The target is a chemotaxis phosphatase CheX-like domain-containing protein from Desulfobulbaceae.

Target sequence: MTERDIEVFIDGIKHYFRTSTEIDIVVETPYLISADEISVNDYTGIIGISGERKGFVLVTAPTVMLRYLVLSLGEKAVTPDLVHDVIGEVANTISGNARRSFGPGFMISVPLIVQGQPERIGAAKDTNGYVIPSRWNTFPFQLVVSLQ

Starting minibinder sequence: MKRYRVKNDKTSVNIDEDLENGVILVRIEEDDGSVAETEFKEEDGITYQDVLNWAIDVGFEGLTPEEIVEKLREKAKDKMLERYLEGLEEYEQ

This is the structural model for those sequences.
């Protein structure tokens, strides 16, 4: 996975929040992590990647961040189902937009949505991922990407 | 009661932790109305995080709710066996 690959996801994160909300996200310095060391927050959306590239995209955020995001998207009330759905929609939108840079051989799955904090969350043994930490409206937001 | 969940577009694994009784209730539902249920006891060393990890690892593709339950039960049996064997090693040392 290259620096250009990471930039695609940084740009995707920035684009999502700029076009969907009135508050820009602040992307922090990406870092390498072992796939078996990924830690997650209250909600996680996981997108499998197949075709010419193989791997995953994972986004994770605390409940409070997602509640504010739901309101920022124009919802009048926040329900647990809306919070659950929004993390999957963020994962879908960022990964779908990444396809524009990677081409039609970059296939994405439907999201797997996790409410809770499993001890481990990683699709591939003996692989590395890149964490792209961010802060939106002071709350943490994290994308993890692993591409072969 | 605390609720946890793993789902995709067709299948949902709903996990309810009953802290009063030390039980983890699992209800698996599909969009076609199929349902399967099971439970695990926290006194056996099983946590809600174990069940979340197992649900993620087992996956849902091509499996009925009943088959998912069976795979979760297999994971639980494996963990309980591992804990028993670790206990024997500590005792012998």
């Amino acid at each position: 996975m290259t620096e250009r690959d990471i930039e695609v996801f940084i740009d995707g994160i920035k684009h999502y929040f700029r076009t969907s909300t009135e508050i820009d996200i602040v992307v922090e310095t990406p870092y390498l992590i072992s796939a078996d060391e990924i830690s997650v927050n209250d909600y996680t959306g996981i997108i499998g990647i197949s075709g010419e590239r193989k791997g995953f995209v994972l986004v994770t955020a605390p409940t409070v961040m997602l509640r504010y995001l739901v309101l920022s998207l124009g919802e009048k009330a926040v329900t647990p189902d809306l919070v659950h759905d929004v993390i999957g929609e963020v994962a879908n939108t960022i990964s779908g937009n990444a396809r524009r840079s990677f081409g039609p051989g970059f296939m994405i799955s439907v999201p797997l949505i996790v409410q809770g904090q499993p001890e481990r969350i990683g699709a591939a043994k003996d692989t590395n991922g890149y964490v792209i930490p961010s802060r939106w409206n002071t709350f943490p937001f994290q994308l993890v990407v692993s591409l072969q | 009661m605390k609720r946890y969940r793993v789902k995709n577009d067709k299948t949902s694994v709903n996990i309810d932790e009953d802290l009063e009784n030390g039980v983890i209730l699992v209800r698996i539902e599909e969009d076609d109305g199929s349902v399967a249920e099971t439970e695990f006891k926290e006194e056996d060393g099983i946590t809600y995080q174990d069940v979340l990890n197992w649900a993620i690892d087992v996956g849902f593709e091509g499996l009925t709710p009943e088959e998912i339950v069976e795979k979760l039960r297999e994971k639980a049996k494996d963990k309980m066996l591992e804990r028993y064997l670790e206990g024997l090693e500590e005792y012998e040392q």

Every structure and outcome here is a computed prediction, with no binding measurement behind it.

What happens when the starting binder, the first baseline, receives R5L/D9V/I56W? The modelled interaction gets much weaker. In the baseline, binder Arg5 forms a salt bridge with target Asp81, binder Asp9 rests on target Val110, and Ile56 in the binder's first helix fits against target Val114, Pro118 and Ile121. The mutant cannot be placed reliably on the target. Tryptophan may be too large for that hydrophobic patch, but any of the changes could be responsible.

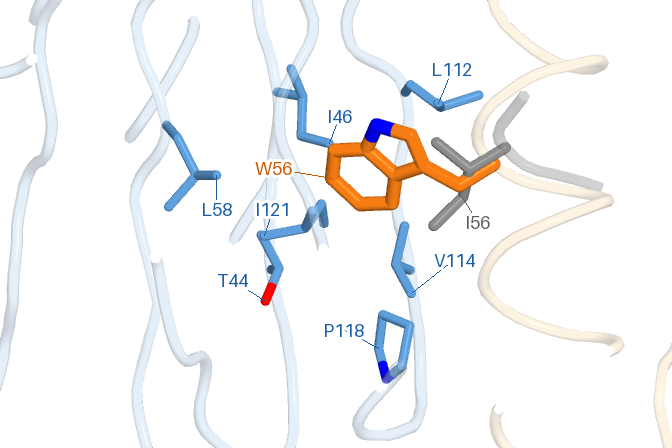
I56W is overlaid on the baseline pose, old side chain gray and new orange, with target residues including Val114, Pro118 and Ile121 in blue. Only one of the repeated predictions is pictured each time, with dashes for its possible hydrogen bonds; only those that persist from model to model count as bonds in the text.

How does the single change N8I fare? It is predicted to be very damaging. Asn8, in a binder loop, only grazes target Val110, Pro111 and Leu112, yet with isoleucine no convincing complex emerges. Such light contacts do not explain the loss; perhaps the loop needs a backbone shape that a branched residue resists.

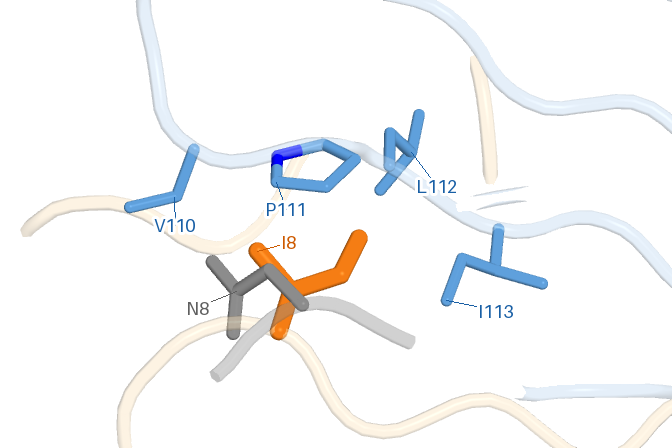
N8I is overlaid on the baseline pose near target Val110, Pro111 and Leu112.

What about glycine there, as part of N8G/D16V/E42L? This mutant scores far below the baseline. Binder Gly8 still skims target Pro111 and Leu112, while binder positions 16 and 42 have no lasting contact before or after. Along the binder's first strand, Arg5 loses its packing on target His84 and Val6 leaves target Leu112, although target Pro118 gains contacts. A looser loop might unsettle the strand, but the glycine is not tested alone.

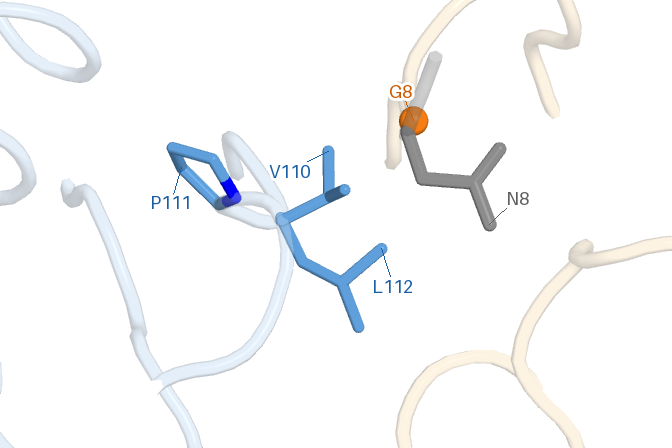
N8G is shown beside target Val110, Pro111 and Leu112.

What follows from rewriting the binder's first strand with Y4Q/R5Y/K7E? The mutant is predicted to bind far more weakly. In the baseline, binder Arg5 and Lys7 pair their backbones with target Gln115 and Ile113, as neighbouring strands do in a sheet, and form salt bridges with target Asp81 and Asp85. Binder Tyr4 makes only glancing contact. The mutant lacks those positive charges, but without a dependable pose the cause stays open.

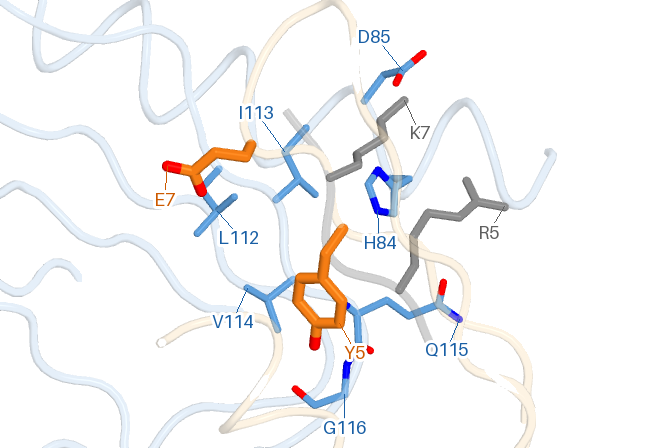
R5Y and K7E are overlaid on the baseline pose by target His84, Asp85, Ile113 and Gln115.

What does K7E do by itself? It is predicted to be tolerated, scoring about level with the baseline, and is not kept. The salt bridge to target Asp85 disappears, but binder Glu7 still lies against target His84, adds a hydrogen bond to it and retains the backbone pairing with target Ile113. That salt bridge therefore seems dispensable, and this charge reversal alone cannot account for the previous mutant.

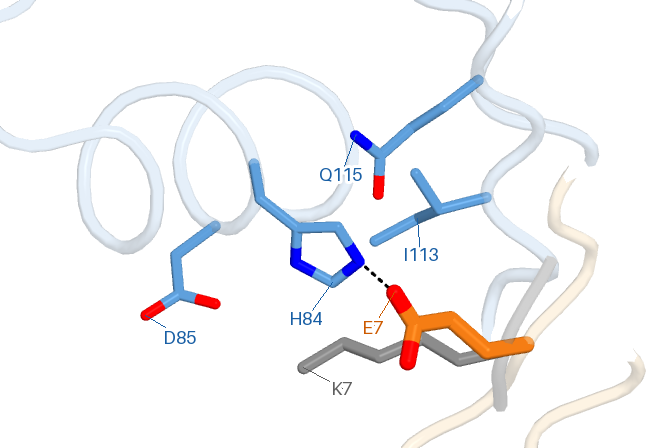
K7E is shown with target His84, Asp85 and Ile113.

How does the binder respond to R5T/V6W/Q49F? Its modelled interaction becomes much weaker. In the baseline, binder Val6 sits against target Leu112 and Val114, and Gln49 in the binder's first helix hydrogen-bonds to the backbone of target Gln117. Tryptophan could crowd the paired strands, a phenylalanine side chain cannot make that hydrogen bond, and threonine cannot replace a salt bridge. These remain possibilities, since the mutant's placement is uncertain.

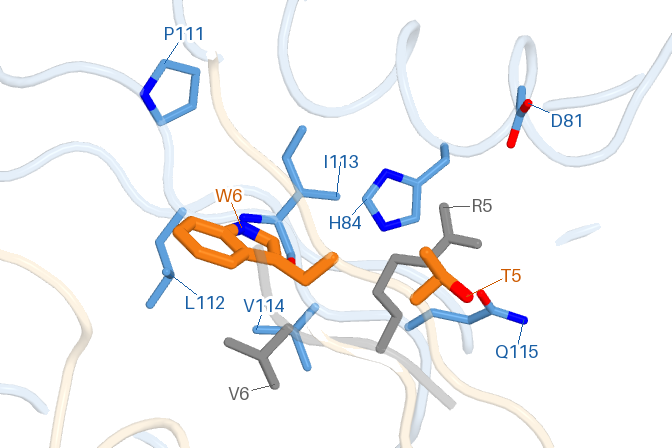
R5T and V6W are overlaid on the baseline pose near target Asp81, His84, Leu112 and Val114.

Where does Y4V/R5Y/Q49L land? It scores far below the baseline. Binder Tyr5 keeps the backbone bond to target Gln115 but gives up target Asp81 and His84, while binder Val4 hardly reaches the target. Binder Leu49 rests on target Arg120, without the hydrogen bond that glutamine made. Losing polar contacts on both strand and helix plausibly contributes, though the changes cannot be separated.

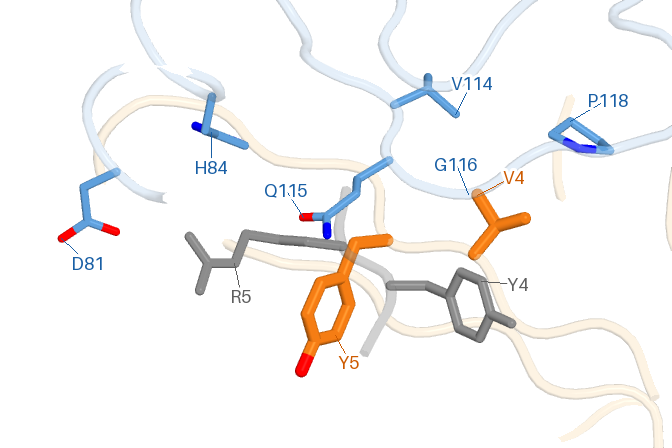
R5Y and Y4V are shown with target Asp81, His84, Gln115 and Pro118.

What is the effect of V58I, in the binder's first helix? Predicted binding is essentially unchanged, and the baseline stays. Neither side chain makes steady contact with the target, so an extra methyl group probably matters little. Elsewhere, binder Tyr4 and Tyr48 settle onto target Pro118 and binder Gln49 loses its bond to target Gln117, with no net benefit.

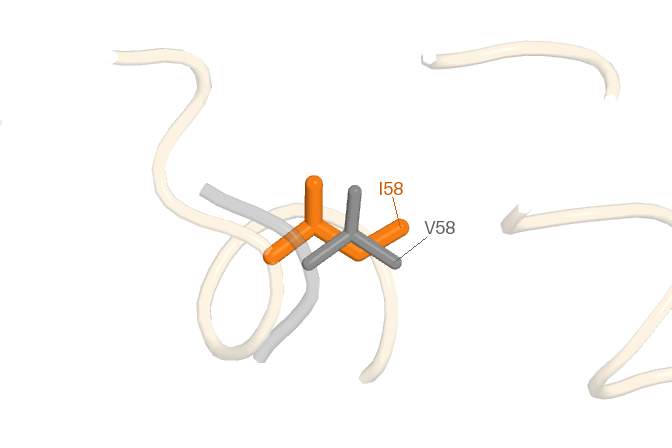
V58I is shown with the old binder overlaid on the new pose and no target residue near enough to draw.

What comes of L52V, in the same helix? The change is predicted to be severely damaging. Binder Leu52 lies over Gly116 and Pro118 of a target loop, and with valine the binder has no well-defined position. Valine is shorter and less comfortable in a helix, so it may fail to reach the loop or may disturb the helix itself.

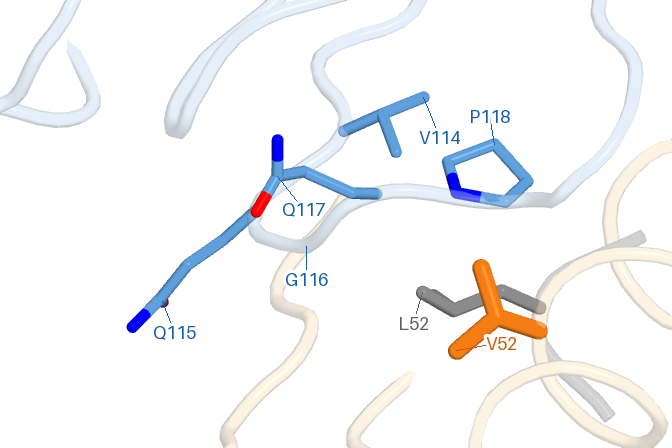
L52V is overlaid on the baseline pose beside target Gly116 and Pro118.

And with a longer side chain, L52R? Predicted binding is again far weaker, and no trustworthy pose is found. Arginine has the reach, but it would bring a charge to where binder Leu52 meets target Gly116 and Pro118. Burying a charge without a partner is generally costly, which may be the trouble here.

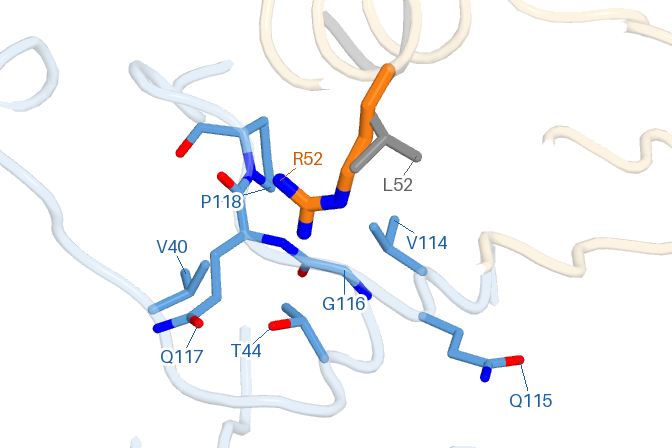
L52R is overlaid on the baseline pose near target Val114, Gly116 and Pro118.

How does an aromatic ring do there, in L52F? This mutant also scores far below the baseline. Binder Phe52 touches target Val114, Pro118 and Ile121 but leaves target Gly116, and binder Gln49 shifts its hydrogen bonding from the backbone of target Gln117 to that of Glu119 and Arg120. The contacts alone do not explain so large a drop. Taken with valine and arginine, it suggests that the site prefers leucine's particular shape.

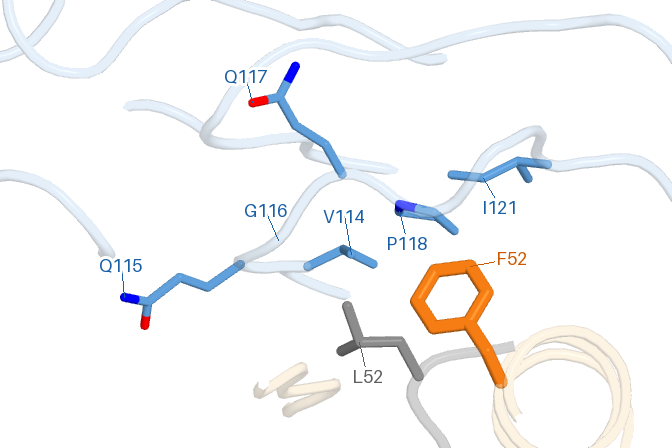
L52F is shown among target Val114, Gly116, Pro118 and Ile121.

What does R3Q/L52W/I56W do to the complex? The modelled interaction weakens sharply, leaving no reliable arrangement to inspect. Binder Arg3 only brushes target Gln115 in the baseline, whereas binder Leu52 and Ile56 share the surface around target Pro118. Two tryptophans a helical turn apart probably overfill that space, although no single change is isolated.

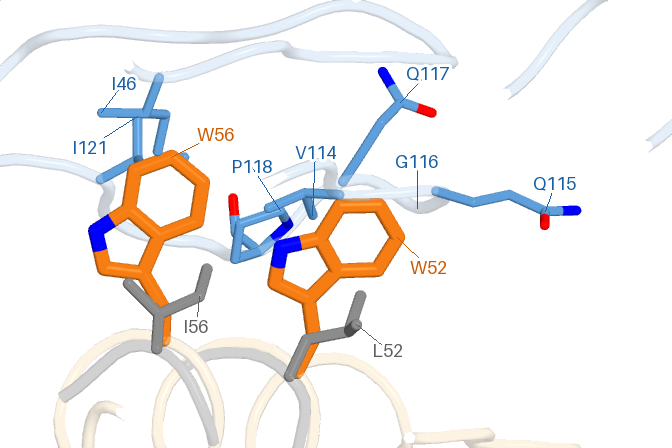
L52W and I56W are overlaid on the baseline pose by target Val114, Pro118 and Ile121.

How do the chemically conservative changes R5K/W54F/M80I fare? The mutant is predicted to bind more weakly. Binder Lys5 preserves the backbone bond to target Gln115 but, despite its charge, loses the salt bridge to target Asp81 and the contact with target His84. Binder positions 54 and 80, in the first and second helices, never steadily touch the target, so any part they play is presumably through the binder's own fold.

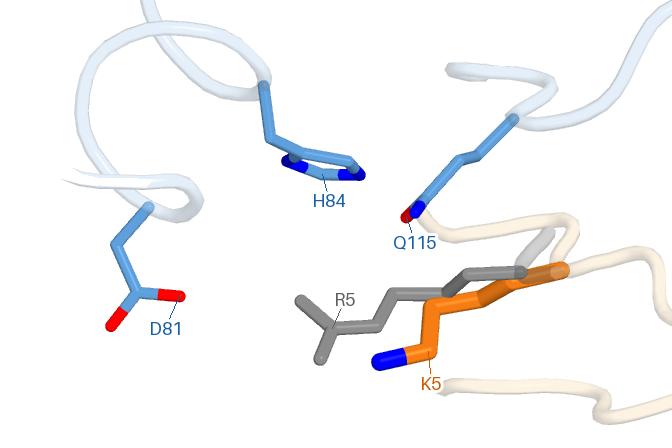
R5K is shown with target Asp81, His84 and Gln115.

What happens with K7F, in the binder's first strand? The modelled interaction gets stronger, and this mutant becomes the baseline. Binder Phe7 gives up the salt bridge to target Asp85, keeps the backbone bond to target Ile113, and now packs against Ile113 as well as target His84. A flat, nonpolar ring seems to suit these neighbours better than lysine or glutamate does. Binder Tyr4 and Tyr48 also gain contact with target Pro118, but they do so in V58I without benefit, which points to the ring itself.

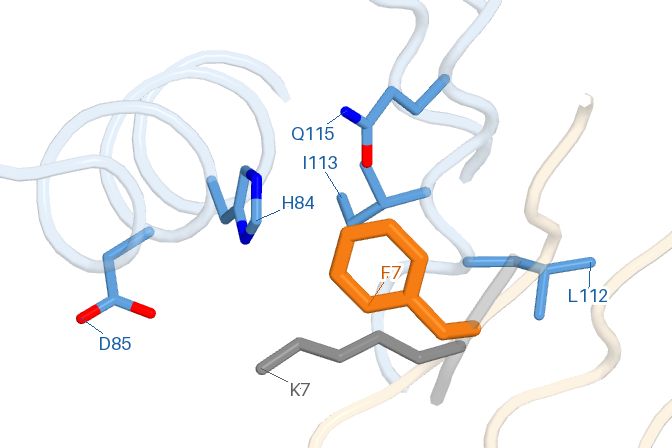
K7F is shown with target His84, Asp85 and Ile113.

With Phe7 now in the binder, what does F7I/N8G/N21R bring? It scores below the new baseline. Binder Ile7 retains target His84 and the backbone pairing but no longer packs against target Ile113. Binder Gly8 touches the target as lightly as asparagine did, and binder loop position 21 stays out of steady contact. Loss of the ring is a reasonable explanation, though the loop changes may contribute.

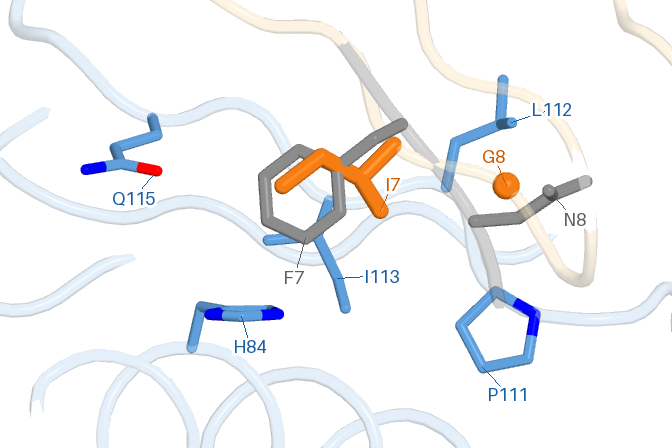
F7I and N8G are shown near target His84, Pro111, Leu112 and Ile113.

How does Y4F/Q49N/F60L compare with the baseline? The combination is predicted to be advantageous, and it joins K7F in a new baseline. Binder Phe4 adds target Gln117 to its contacts with target Gly116 and Pro118. Binder Asn49 hydrogen-bonds to the backbone of target Glu119 and Arg120, where glutamine bonded only to Arg120, and Leu60 in a binder loop keeps the contact with target Leu112. The less polar ring and the shorter amide may both fit the target loop more closely, but the credit belongs to the set.

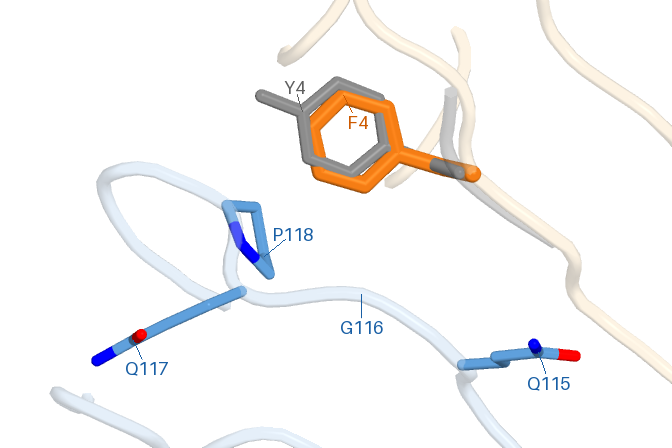
Y4F is shown beside target Gly116, Gln117 and Pro118.

What is the result of F7R on this background? The mutant is predicted to bind more weakly, so the binder keeps Phe7. Binder Arg7 lies against target His84 and hydrogen-bonds to it, and the backbone pairing survives. However, the packing on target Ile113 is gone, and no salt bridge to target Asp85 appears. This single change supports the idea that nonpolar coverage is worth more here than an added hydrogen bond.

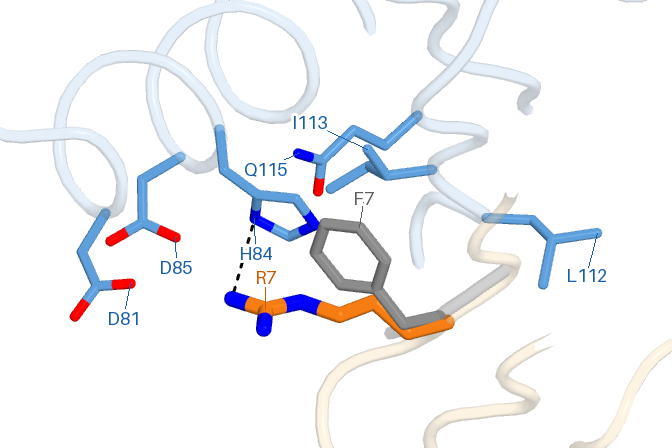
F7R is shown with target His84, Asp85 and Ile113.

Where does F4Y/F7I/L25A stand? It scores far below the baseline and is set aside. Binder Tyr4 holds only target Gly116, binder Ile7 lacks the packing on target Ile113, and binder Tyr48 lets go of target Pro118 and Glu119. New contacts elsewhere evidently do not compensate. Position 25, in the binder's third strand, has no steady target contact, but shrinking it to alanine could loosen the fold, so the loss cannot be pinned on the interface changes alone.

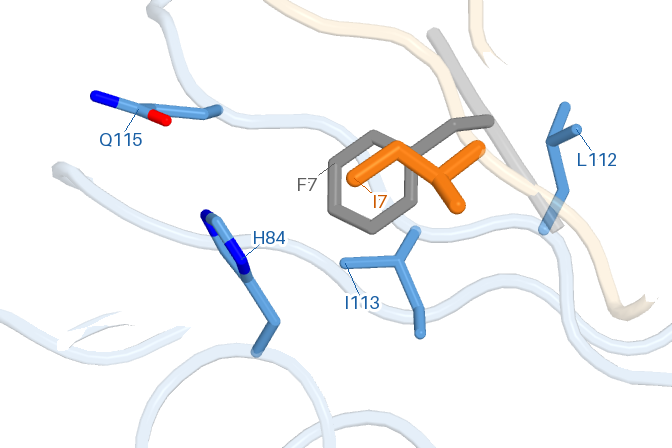
F7I is shown with target His84, Leu112 and Ile113.

The best design overall carries Y4F/K7F/Q49N/F60L. It scores far above the starting binder, and its interface is predicted with confidence.

Final sequence: MKRFRVFNDKTSVNIDEDLENGVILVRIEEDDGSVAETEFKEEDGITYNDVLNWAIDVGLEGLTPEEIVEKLREKAKDKMLERYLEGLEEYEQ

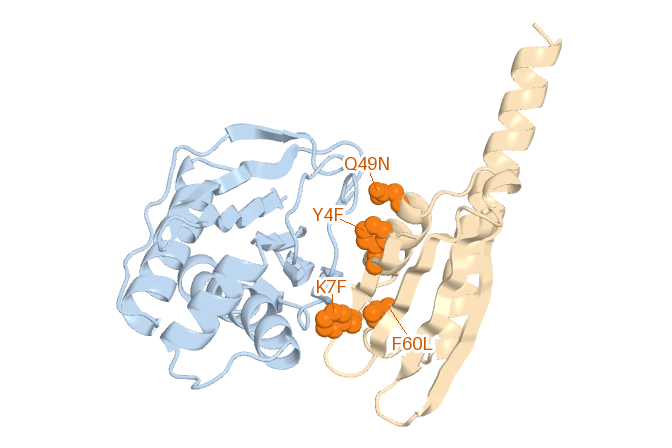
The whole final complex is shown with the target pale blue, the binder pale orange and the side chains that differ from the start as orange spheres.

The predictions favor a binder that pairs a strand with the target's strand, through backbone bonds from binder positions 5 and 7 to target Gln115 and Ile113. On that binder strand, phenylalanine is the best residue tried at position 7, covering target His84 and Ile113. Binder Phe4 lies along the target loop from Gly116 to Pro118, and the compact binder Val6 meets target Leu112. Binder Arg5 is prudent to keep, although its salt bridge is absent from the final model and it is never changed alone.

From the binder's helix and the loop after it, the predictions favor medium-sized aliphatic side chains: Leu52 on target Pro118, Ile56 among target Ile46, Leu112, Val114 and Ile121, and Leu60 on target Leu112. Beside these, binder Tyr48, Asn49 and Asn53 supply hydrogen bonds to the target backbone at Glu119, Arg120 and Gly122, while binder Glu61 rests on target Val110.

The models argue most directly against a shorter, charged or aromatic replacement for binder Leu52, against isoleucine for binder Asn8, and against trading the binder's Phe7 ring for a charge. Tryptophan at binder positions 6 or 56 and nonpolar residues at binder position 49 also look unfavorable, though that evidence comes only from mutants with several changes.